# Reading an antibody interface with a PemK-like protein

We begin with an antibody Fv whose heavy chain (HC) and light chain (LC) both rest against a PemK-like protein from Mucilaginibacter. Every structure here, and every gain, loss or tie, is a computational estimate rather than a measurement.

The target: MNIRQRDIIEIAFYTGKKPEAHPAIVVSTDAIYEIEGFFCAILLSTKNIFPEFTYEVKPEMINSPRNQRTGYAVCHMVQQFYPEDVITRTGASLKTETFLKVIAKVQAVVFGIGE

The starting design: VH: EVQLQQSGPELVKPGASVKMSCKASGYSSRSDFMHWVKQKPGQGLEWIGYIRIYSGSTKYNEKFKGKATLTSDKSSSTAYMELSSLTSEDSAVYYCARDRLFGYWGQGTLVTVSA VL: DIVMTQSPATLSVTPGDRVSLSCRASQSDIYIMHWYRQKSHESPRLLIKYYKFLESGIPSRFSGSGSGSDFTLSINSVEPEDVGVYYCQNSYGFTYTFGSGTKLEIK

Structure prediction before any mutation:
């Protein structure tokens, strides 16, 4: 039921005029969700257009992975979503140790911390 | 699961005002938008506006500005709608609906305006 | 404001039929639209969000599609519990406009 930190979900995301279902990693805390009714996430893309800003996510880094493809956490693009934007709850989540490394990448590329 | 309980039917005279309520109960992971919708007998649905329950922020359909006033009590998770200067055109069922995409609906409040 | 025009106004079908309900937006390429069903003496229920995504708990016989200004809700095998009035709704800009509705009945 609840959107939880580290969950991998599919959200309605616009790459053009039409929305498409797109994988994303929930990065916000549960407290934000419970108080404000939204969450923050970054995309999990199969394309690595800006390698300096991504973190590689392999299937072994995921609890209950849906497929065996390597993805890229797009760490420079933290975005707000509402729960109604969720198309699919995959049941997958990022393993805690990987999640911490993804957050460290977000800190480095967005805030310049921990370089 | 969220449940929305609306206040009971109202029989009122032209020129009067009426205030109705919509109380949310149960666990919800949905956003705090509460919409109000008008449905005249045998007719379609007409959006009146919404309120964000926790902030009190509102948005109105232009047609209902000056007619409807939306308020909320965040401590009780209750939204209110007041209709002013009632005429026979205001006789309808009024629904509340919770979350940004109207995922949960109340049972409706019948308002009858009669001389 | 965006006007949502639904057709037909009433559709009478036999259980098992495949049916399609039409909704046309007054502006092209506005895909922030949703579908609801209201059964007799009940509140409306969300069926499809963002023109094509099925809401959780809605049977898979329902589907949505669209392009440009033309949108369709389809039921691939109508069941008796599917009777009711179907509304499309545009939610562009956090402004909400319902279509006039299509009444689905069993012959």
């Amino acid at each position: 039921m609840n959107i939880r930190q580290r969950d991998i979900i599919e959200i309605a995301f616009y790459t053009g005029k039409k929305p498409e279902a797109h994988p994303a990693i929930v990065v916000s805390t549960d407290a934000i969700y419970e108080i404000e009714g939204f969450f923050c996430a970054i995309l999990l893309s199969t394309k690595n257009i800006f390698p300096e800003f991504t973190y590689e996510v392999k299937p072994e880094m995921i609890n209950s992975p849906r497929n065996q493809r390597t993805g890229y956490a797009v760490c420079h693009m933290v975005q707000q979503f509402y729960p109604e934007d969720v198309i699919t709850r995959t049941g997958a989540s990022l393993k805690t140790e990987t999640f911490l490394k993804v957050i460290a990448k977000v800190q480095a590329v967005v805030f310049g911390i921990g370089e | 699961e969220v449940q929305l309980q609306q206040s009971g039917p109202e029989l009122v005279k032209p020129g009067a005002s009426v205030k109705m309520s919509c109380k949310a109960s149960g666990y919800s992971s949905r956003s705090d938008f509460m919409h109000w919708v008008k449905q005249k007998p045998g007719q379609g649905l007409e959006w009146i506006g919404y309120i964000r329950i926790y902030s009190g922020s509102t948005k109105y359909n232009e047609k209902f500005k000056g007619k409807a006033t939306l308020t909320s009590d965040k401590s009780s998770s209750t939204a209110y709608m007041e209709l002013s200067s009632l005429t026979s055109e205001d006789s309808a069922v009024y629904y509340c609906a919770r979350d940004r995409l109207f995922g949960y609906w109340g049972q409706g409040t019948l308002v009858t305006v009669s001389a | 404001d965006i006007v949502m025009t639904q057709s037909p106004a009433t559709l009478s079908v036999t259980p098992g039929d495949r049916v399609s309900l039409s909704c046309r937006a007054s502006q092209s390429d506005i895909y922030i639209m949703h579908w609801y069903r209201q059964k007799s003496h009940e509140s409306p229920r969300l069926l499809i969000k963002y023109y094509k995504f099925l809401e959780s708990g809605i049977p898979s016989r329902f589907s949505g599609s669209g392009s440009g200004s033309d949108f369709t809700l389809s039921i691939n095998s109508v069941e008796p519990e599917d009777v009711g009035v179907y509304y499309c709704q545009n939610s562009y800009g956090f402004t909400y406009t319902f279509g006039s509705g299509t009444k689905l009945e069993i012959k």

Binder residues carry an HC or LC label, and numbering is sequential along each chain. The heavy chain gathers around target Y82, E84 and D85, placing HC D99 close to the like charge of E84. The light chain lays aromatic rings around target P19, while LC K49 hydrogen-bonds to the backbone of target E84 and V86. This design is our first baseline.

## HC R100→K

The calculation favors HC R100→K, in CDR-H3. Like arginine, lysine lies against target Y82 and E84 and forms a salt bridge with D85. The differences appear nearby, where HC S31 now touches target Y82 and HC R52 hydrogen-bonds to it. Perhaps the smaller charged group lets these neighbors settle in. This mutant becomes the baseline.

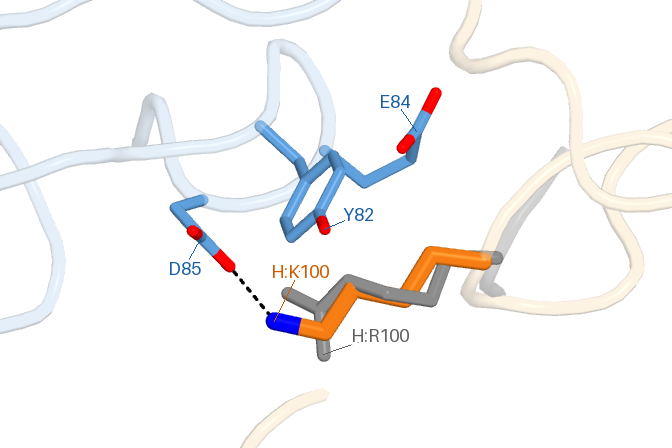
HC R100→K beside target Y82, E84 and D85, with the old side chain gray, the new one orange and target residues blue. Dashes in these pictures mark polar contacts in a single prediction; a bond that most other predictions lack is treated as absent in the text.

## HC S31→Q and LC Y31→V

Pairing HC S31→Q with LC Y31→V is strongly disfavored. In the baseline, the CDR-H1 serine hydrogen-bonds to target E84, and the CDR-L1 tyrosine covers target K17, K18 and P19. Glutamine may be too long, or valine too short, but the mutant has no reliable pose to inspect. We keep the baseline.

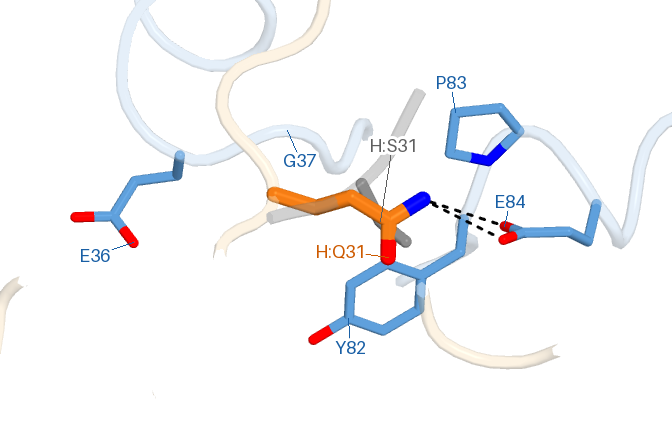
HC S31→Q among target E36, G37, Y82, P83 and E84.

## HC G103→Q

HC G103→Q, in CDR-H3, is heavily disfavored, and we leave it behind. The glycine has no consistent target contact and the mutant cannot be placed confidently, so contacts do not explain this result.

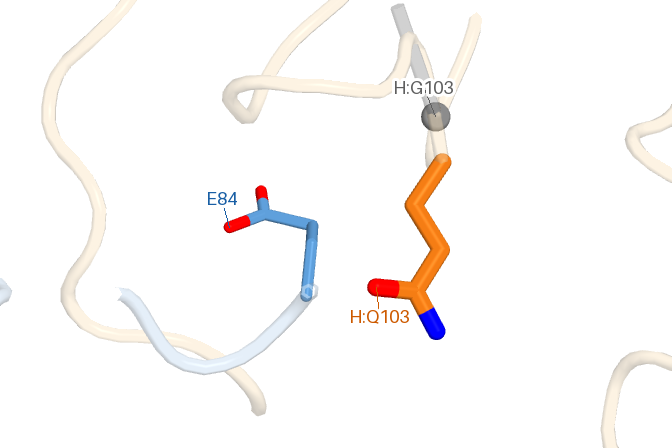
HC G103→Q near target E84.

## LC Y51→T

Turning to CDR-L2, we find LC Y51→T strongly disfavored. The tyrosine rests on target P19, a common pairing of aromatic ring and proline. With threonine the pose becomes uncertain, suggesting that this particular baseline relies on the ring. We retain it.

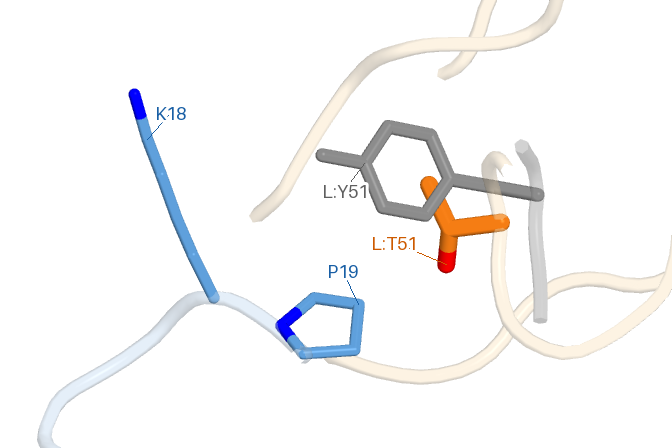
LC Y51→T beside target K18 and P19.

## LC Y31→E and LC K52→F

Together, LC Y31→E and LC K52→F are disfavored by a wide margin. One removes the ring lying along target K17 through P19; the other removes a salt bridge to target E20. Either loss could matter, and no dependable pose emerges. Neither mutation is kept.

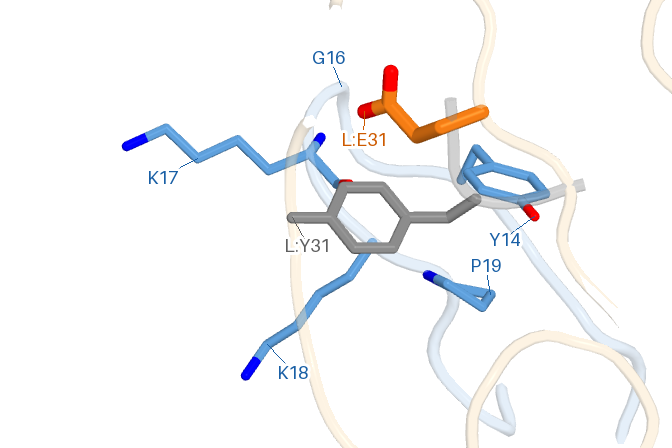
LC Y31→E with target Y14 and G16 through P19.

## HC F33→W, R52→Y, D99→N and K100→I

The combination of HC F33→W, R52→Y, D99→N and K100→I is sharply disfavored. It alters three side chains that meet target Y82 and removes the charge paired with target D85. Asparagine should ease repulsion from target E84, but we cannot separate its effect, and the mutant's placement is unresolved. The baseline stands.

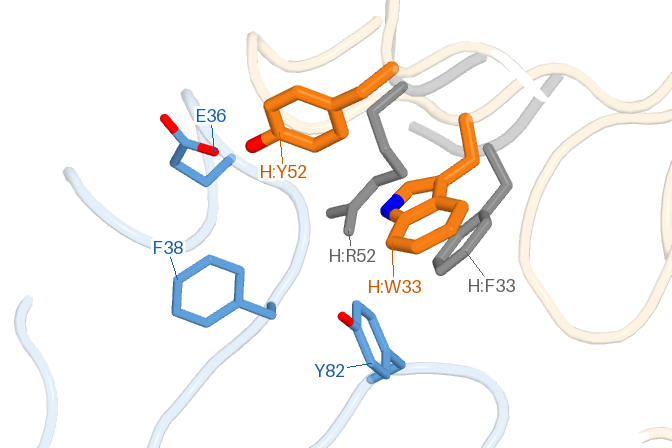
HC R52→Y and F33→W, laid onto the baseline pose, with target E36, F38 and Y82.

## HC S31→H and LC Y51→I

With HC S31→H and LC Y51→I, the mutant is strongly disfavored. Histidine touches target P83 but gives up the hydrogen bonds to E84, while isoleucine preserves contact with target P19. Hydrogen bonds to target Y33 and Y82 also disappear, and new contacts with E34 and Y14 apparently cannot compensate. We discard the pair.

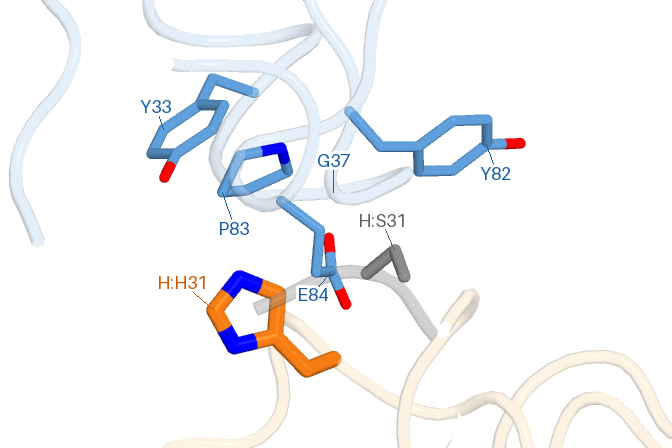
HC S31→H among target Y33, G37, Y82, P83 and E84.

## HC S55→Y and D99→S, LC M33→L and Y51→T

The combination of HC S55→Y, HC D99→S, LC M33→L and LC Y51→T is strongly favored. In CDR-H2, HC Y55 reaches target E36 with a hydrogen bond, where serine had no lasting contact. HC S99 replaces a like-charge encounter with a hydrogen bond to target E84. LC L33 only grazes target Y14, and LC T51 grazes Y14 and P19.

The pose also shifts. HC R30 now lies against target I35 and E36, pairing backbones with I35, while the backbone hydrogen bonds from HC S29 to target Y33 and HC S31 to target E84 go.

Offering hydroxyls to two glutamates plausibly helps, although no single mutation can take the credit. Notice that LC Y51→T, costly alone, is accommodated in this company. All four enter the baseline.

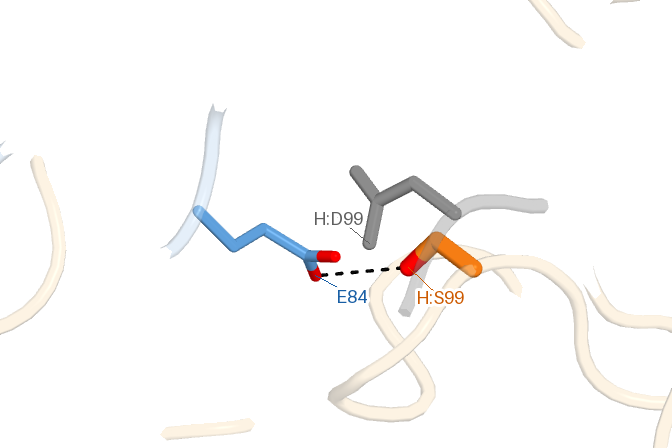
HC D99→S beside target E84.

## LC Y31→Q and LC I32→V

LC Y31→Q with LC I32→V leaves the calculation essentially indifferent. Glutamine only brushes target Y14, where tyrosine leaned on Y14 and K17, and valine maintains isoleucine's contact with Y14. The ring seems dispensable in this pose, but without a gain we keep the baseline.

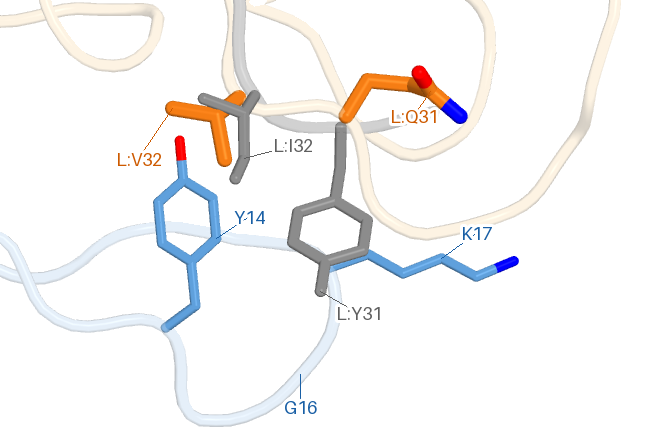
LC Y31→Q and I32→V near target Y14, G16 and K17.

## HC R30→T and LC L33→I

HC R30→T plus LC L33→I is disfavored. Threonine hydrogen-bonds to target E84 instead of pairing with the backbone of I35, and HC S31 likewise trades target E36 and F38 for Y82 and E84. The light-chain position still just skims target Y14. This suggests that CDR-H1 is better placed along target I35 and E36, so we leave it there and keep neither mutation.

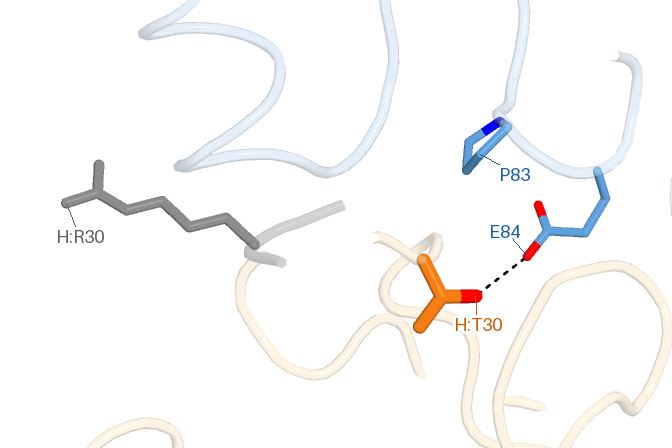
HC R30→T near target P83 and E84, with the old binder laid onto the new pose.

## HC S29→Y and HC F102→L

HC S29→Y together with HC F102→L is favored. Where serine hardly reached the target, tyrosine spreads across E34, E36 and G37. Leucine, like the phenylalanine before it, scarcely meets target E84. Elsewhere, LC T51 settles onto target P19 and LC Y31 leaves target Y14. The broader CDR-H1 contact is a likely explanation, though it is not tested alone. Both mutations join the baseline.

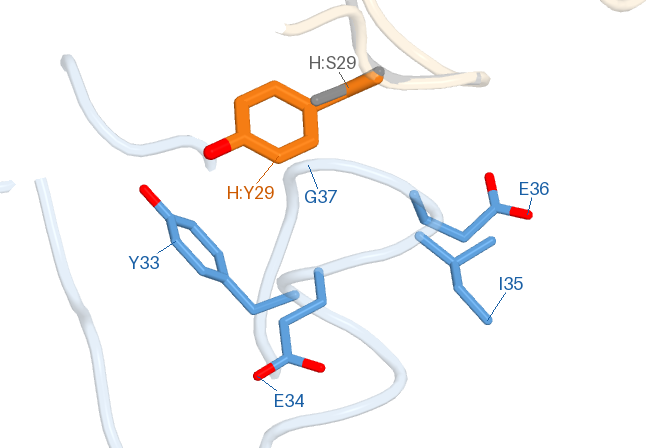
HC S29→Y along target Y33 through G37.

## HC L102→M and HC G103→Q

HC L102→M with HC G103→Q comes out about even, and the baseline is unchanged. Both positions sit at the fringe of target E84 before and after. The same glutamine was heavily disfavored earlier, so its effect evidently depends on its surroundings.

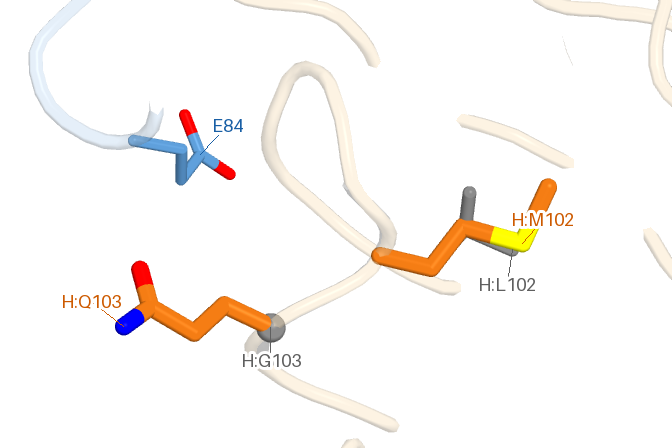
HC G103→Q and L102→M near target E84.

## HC Y55→K and LC Y50→L

Combining HC Y55→K and LC Y50→L is heavily disfavored. The heavy-chain tyrosine hydrogen-bonds to target E36; the light-chain one covers target A12 and Y14 and hydrogen-bonds to D85. Lysine offers a complementary charge and leucine a nonpolar surface, but neither supplies a ring and hydroxyl together. That may be the cost, though no trustworthy pose confirms it. Both tyrosines stay.

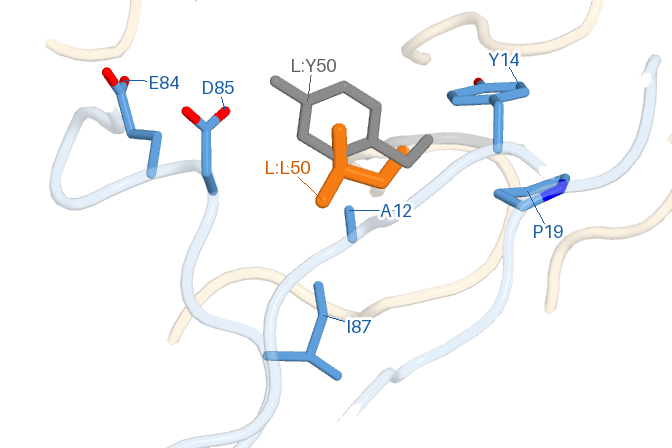
LC Y50→L, laid onto the baseline pose, with target A12, Y14, P19, E84, D85 and I87.

## HC R52→G and LC T51→P

The mutant carrying HC R52→G and LC T51→P is strongly disfavored. Glycine loses the hydrogen bond to target Y82, and HC F33 loses contact with that ring too. Proline meets target P19 more loosely than threonine does. Thinner coverage of both patches probably contributes, and we keep the baseline.

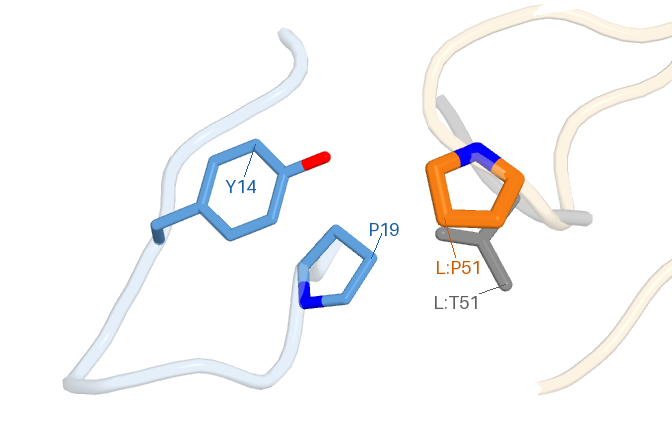
LC T51→P beside target Y14 and P19.

## HC S99→D and LC L33→F

HC S99→D with LC L33→F is disfavored by a large margin. Aspartate restores a negative charge where serine hydrogen-bonds to target E84, and phenylalanine adds bulk at a position with little target contact. Repulsion is a reasonable suspect, but without a credible pose we cannot exclude crowding. Neither is adopted.

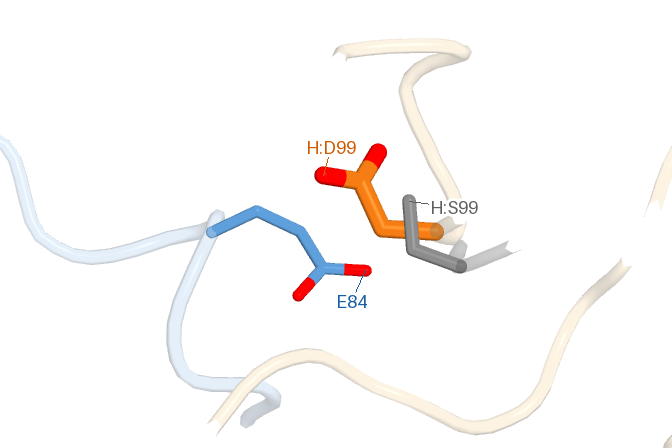
HC S99→D beside target E84.

## What this target wants

The best design carries HC S29→Y, S55→Y, D99→S, R100→K and F102→L, with LC M33→L and Y51→T. The calculation strongly favors it over the start and predicts its interface confidently.

Its sequence: VH: EVQLQQSGPELVKPGASVKMSCKASGYSYRSDFMHWVKQKPGQGLEWIGYIRIYYGSTKYNEKFKGKATLTSDKSSSTAYMELSSLTSEDSAVYYCARSKLLGYWGQGTLVTVSA VL: DIVMTQSPATLSVTPGDRVSLSCRASQSDIYILHWYRQKSHESPRLLIKYTKFLESGIPSRFSGSGSGSDFTLSINSVEPEDVGVYYCQNSYGFTYTFGSGTKLEIK

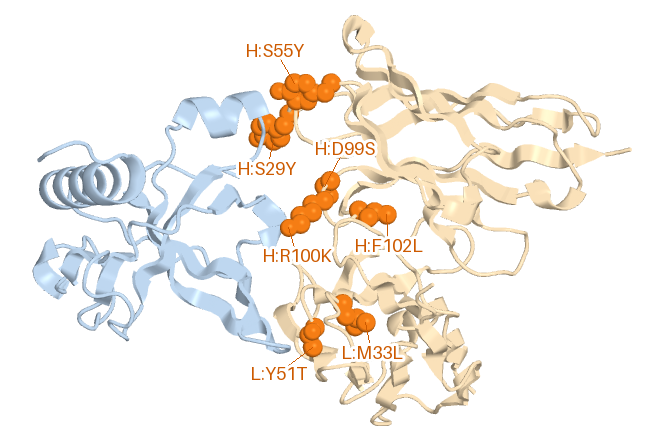
The final complex, with the target pale blue, the binder pale orange and side chains that differ from the start as orange spheres.

Around target Y82, E84 and D85, the predictions favor hydrogen-bond donors and positive charge: a small hydroxyl at HC S99, lysines at HC K100 and LC K49, and HC R52 alongside the ring of HC F33. Along target E34 through F38, they favor tyrosines at HC Y29 and Y55, backbone pairing through HC R30, and a small polar HC S31. Across target A12, Y14 and P19, they favor the rings of LC Y50 and F53, with an aliphatic side chain at LC I32.

The predictions argue against putting an acid beside target E84, stripping contacts from Y82, or replacing the tyrosines that hydrogen-bond to E36 and D85. Most of these lessons come from combined mutations, so each is best judged within the pose that supports it.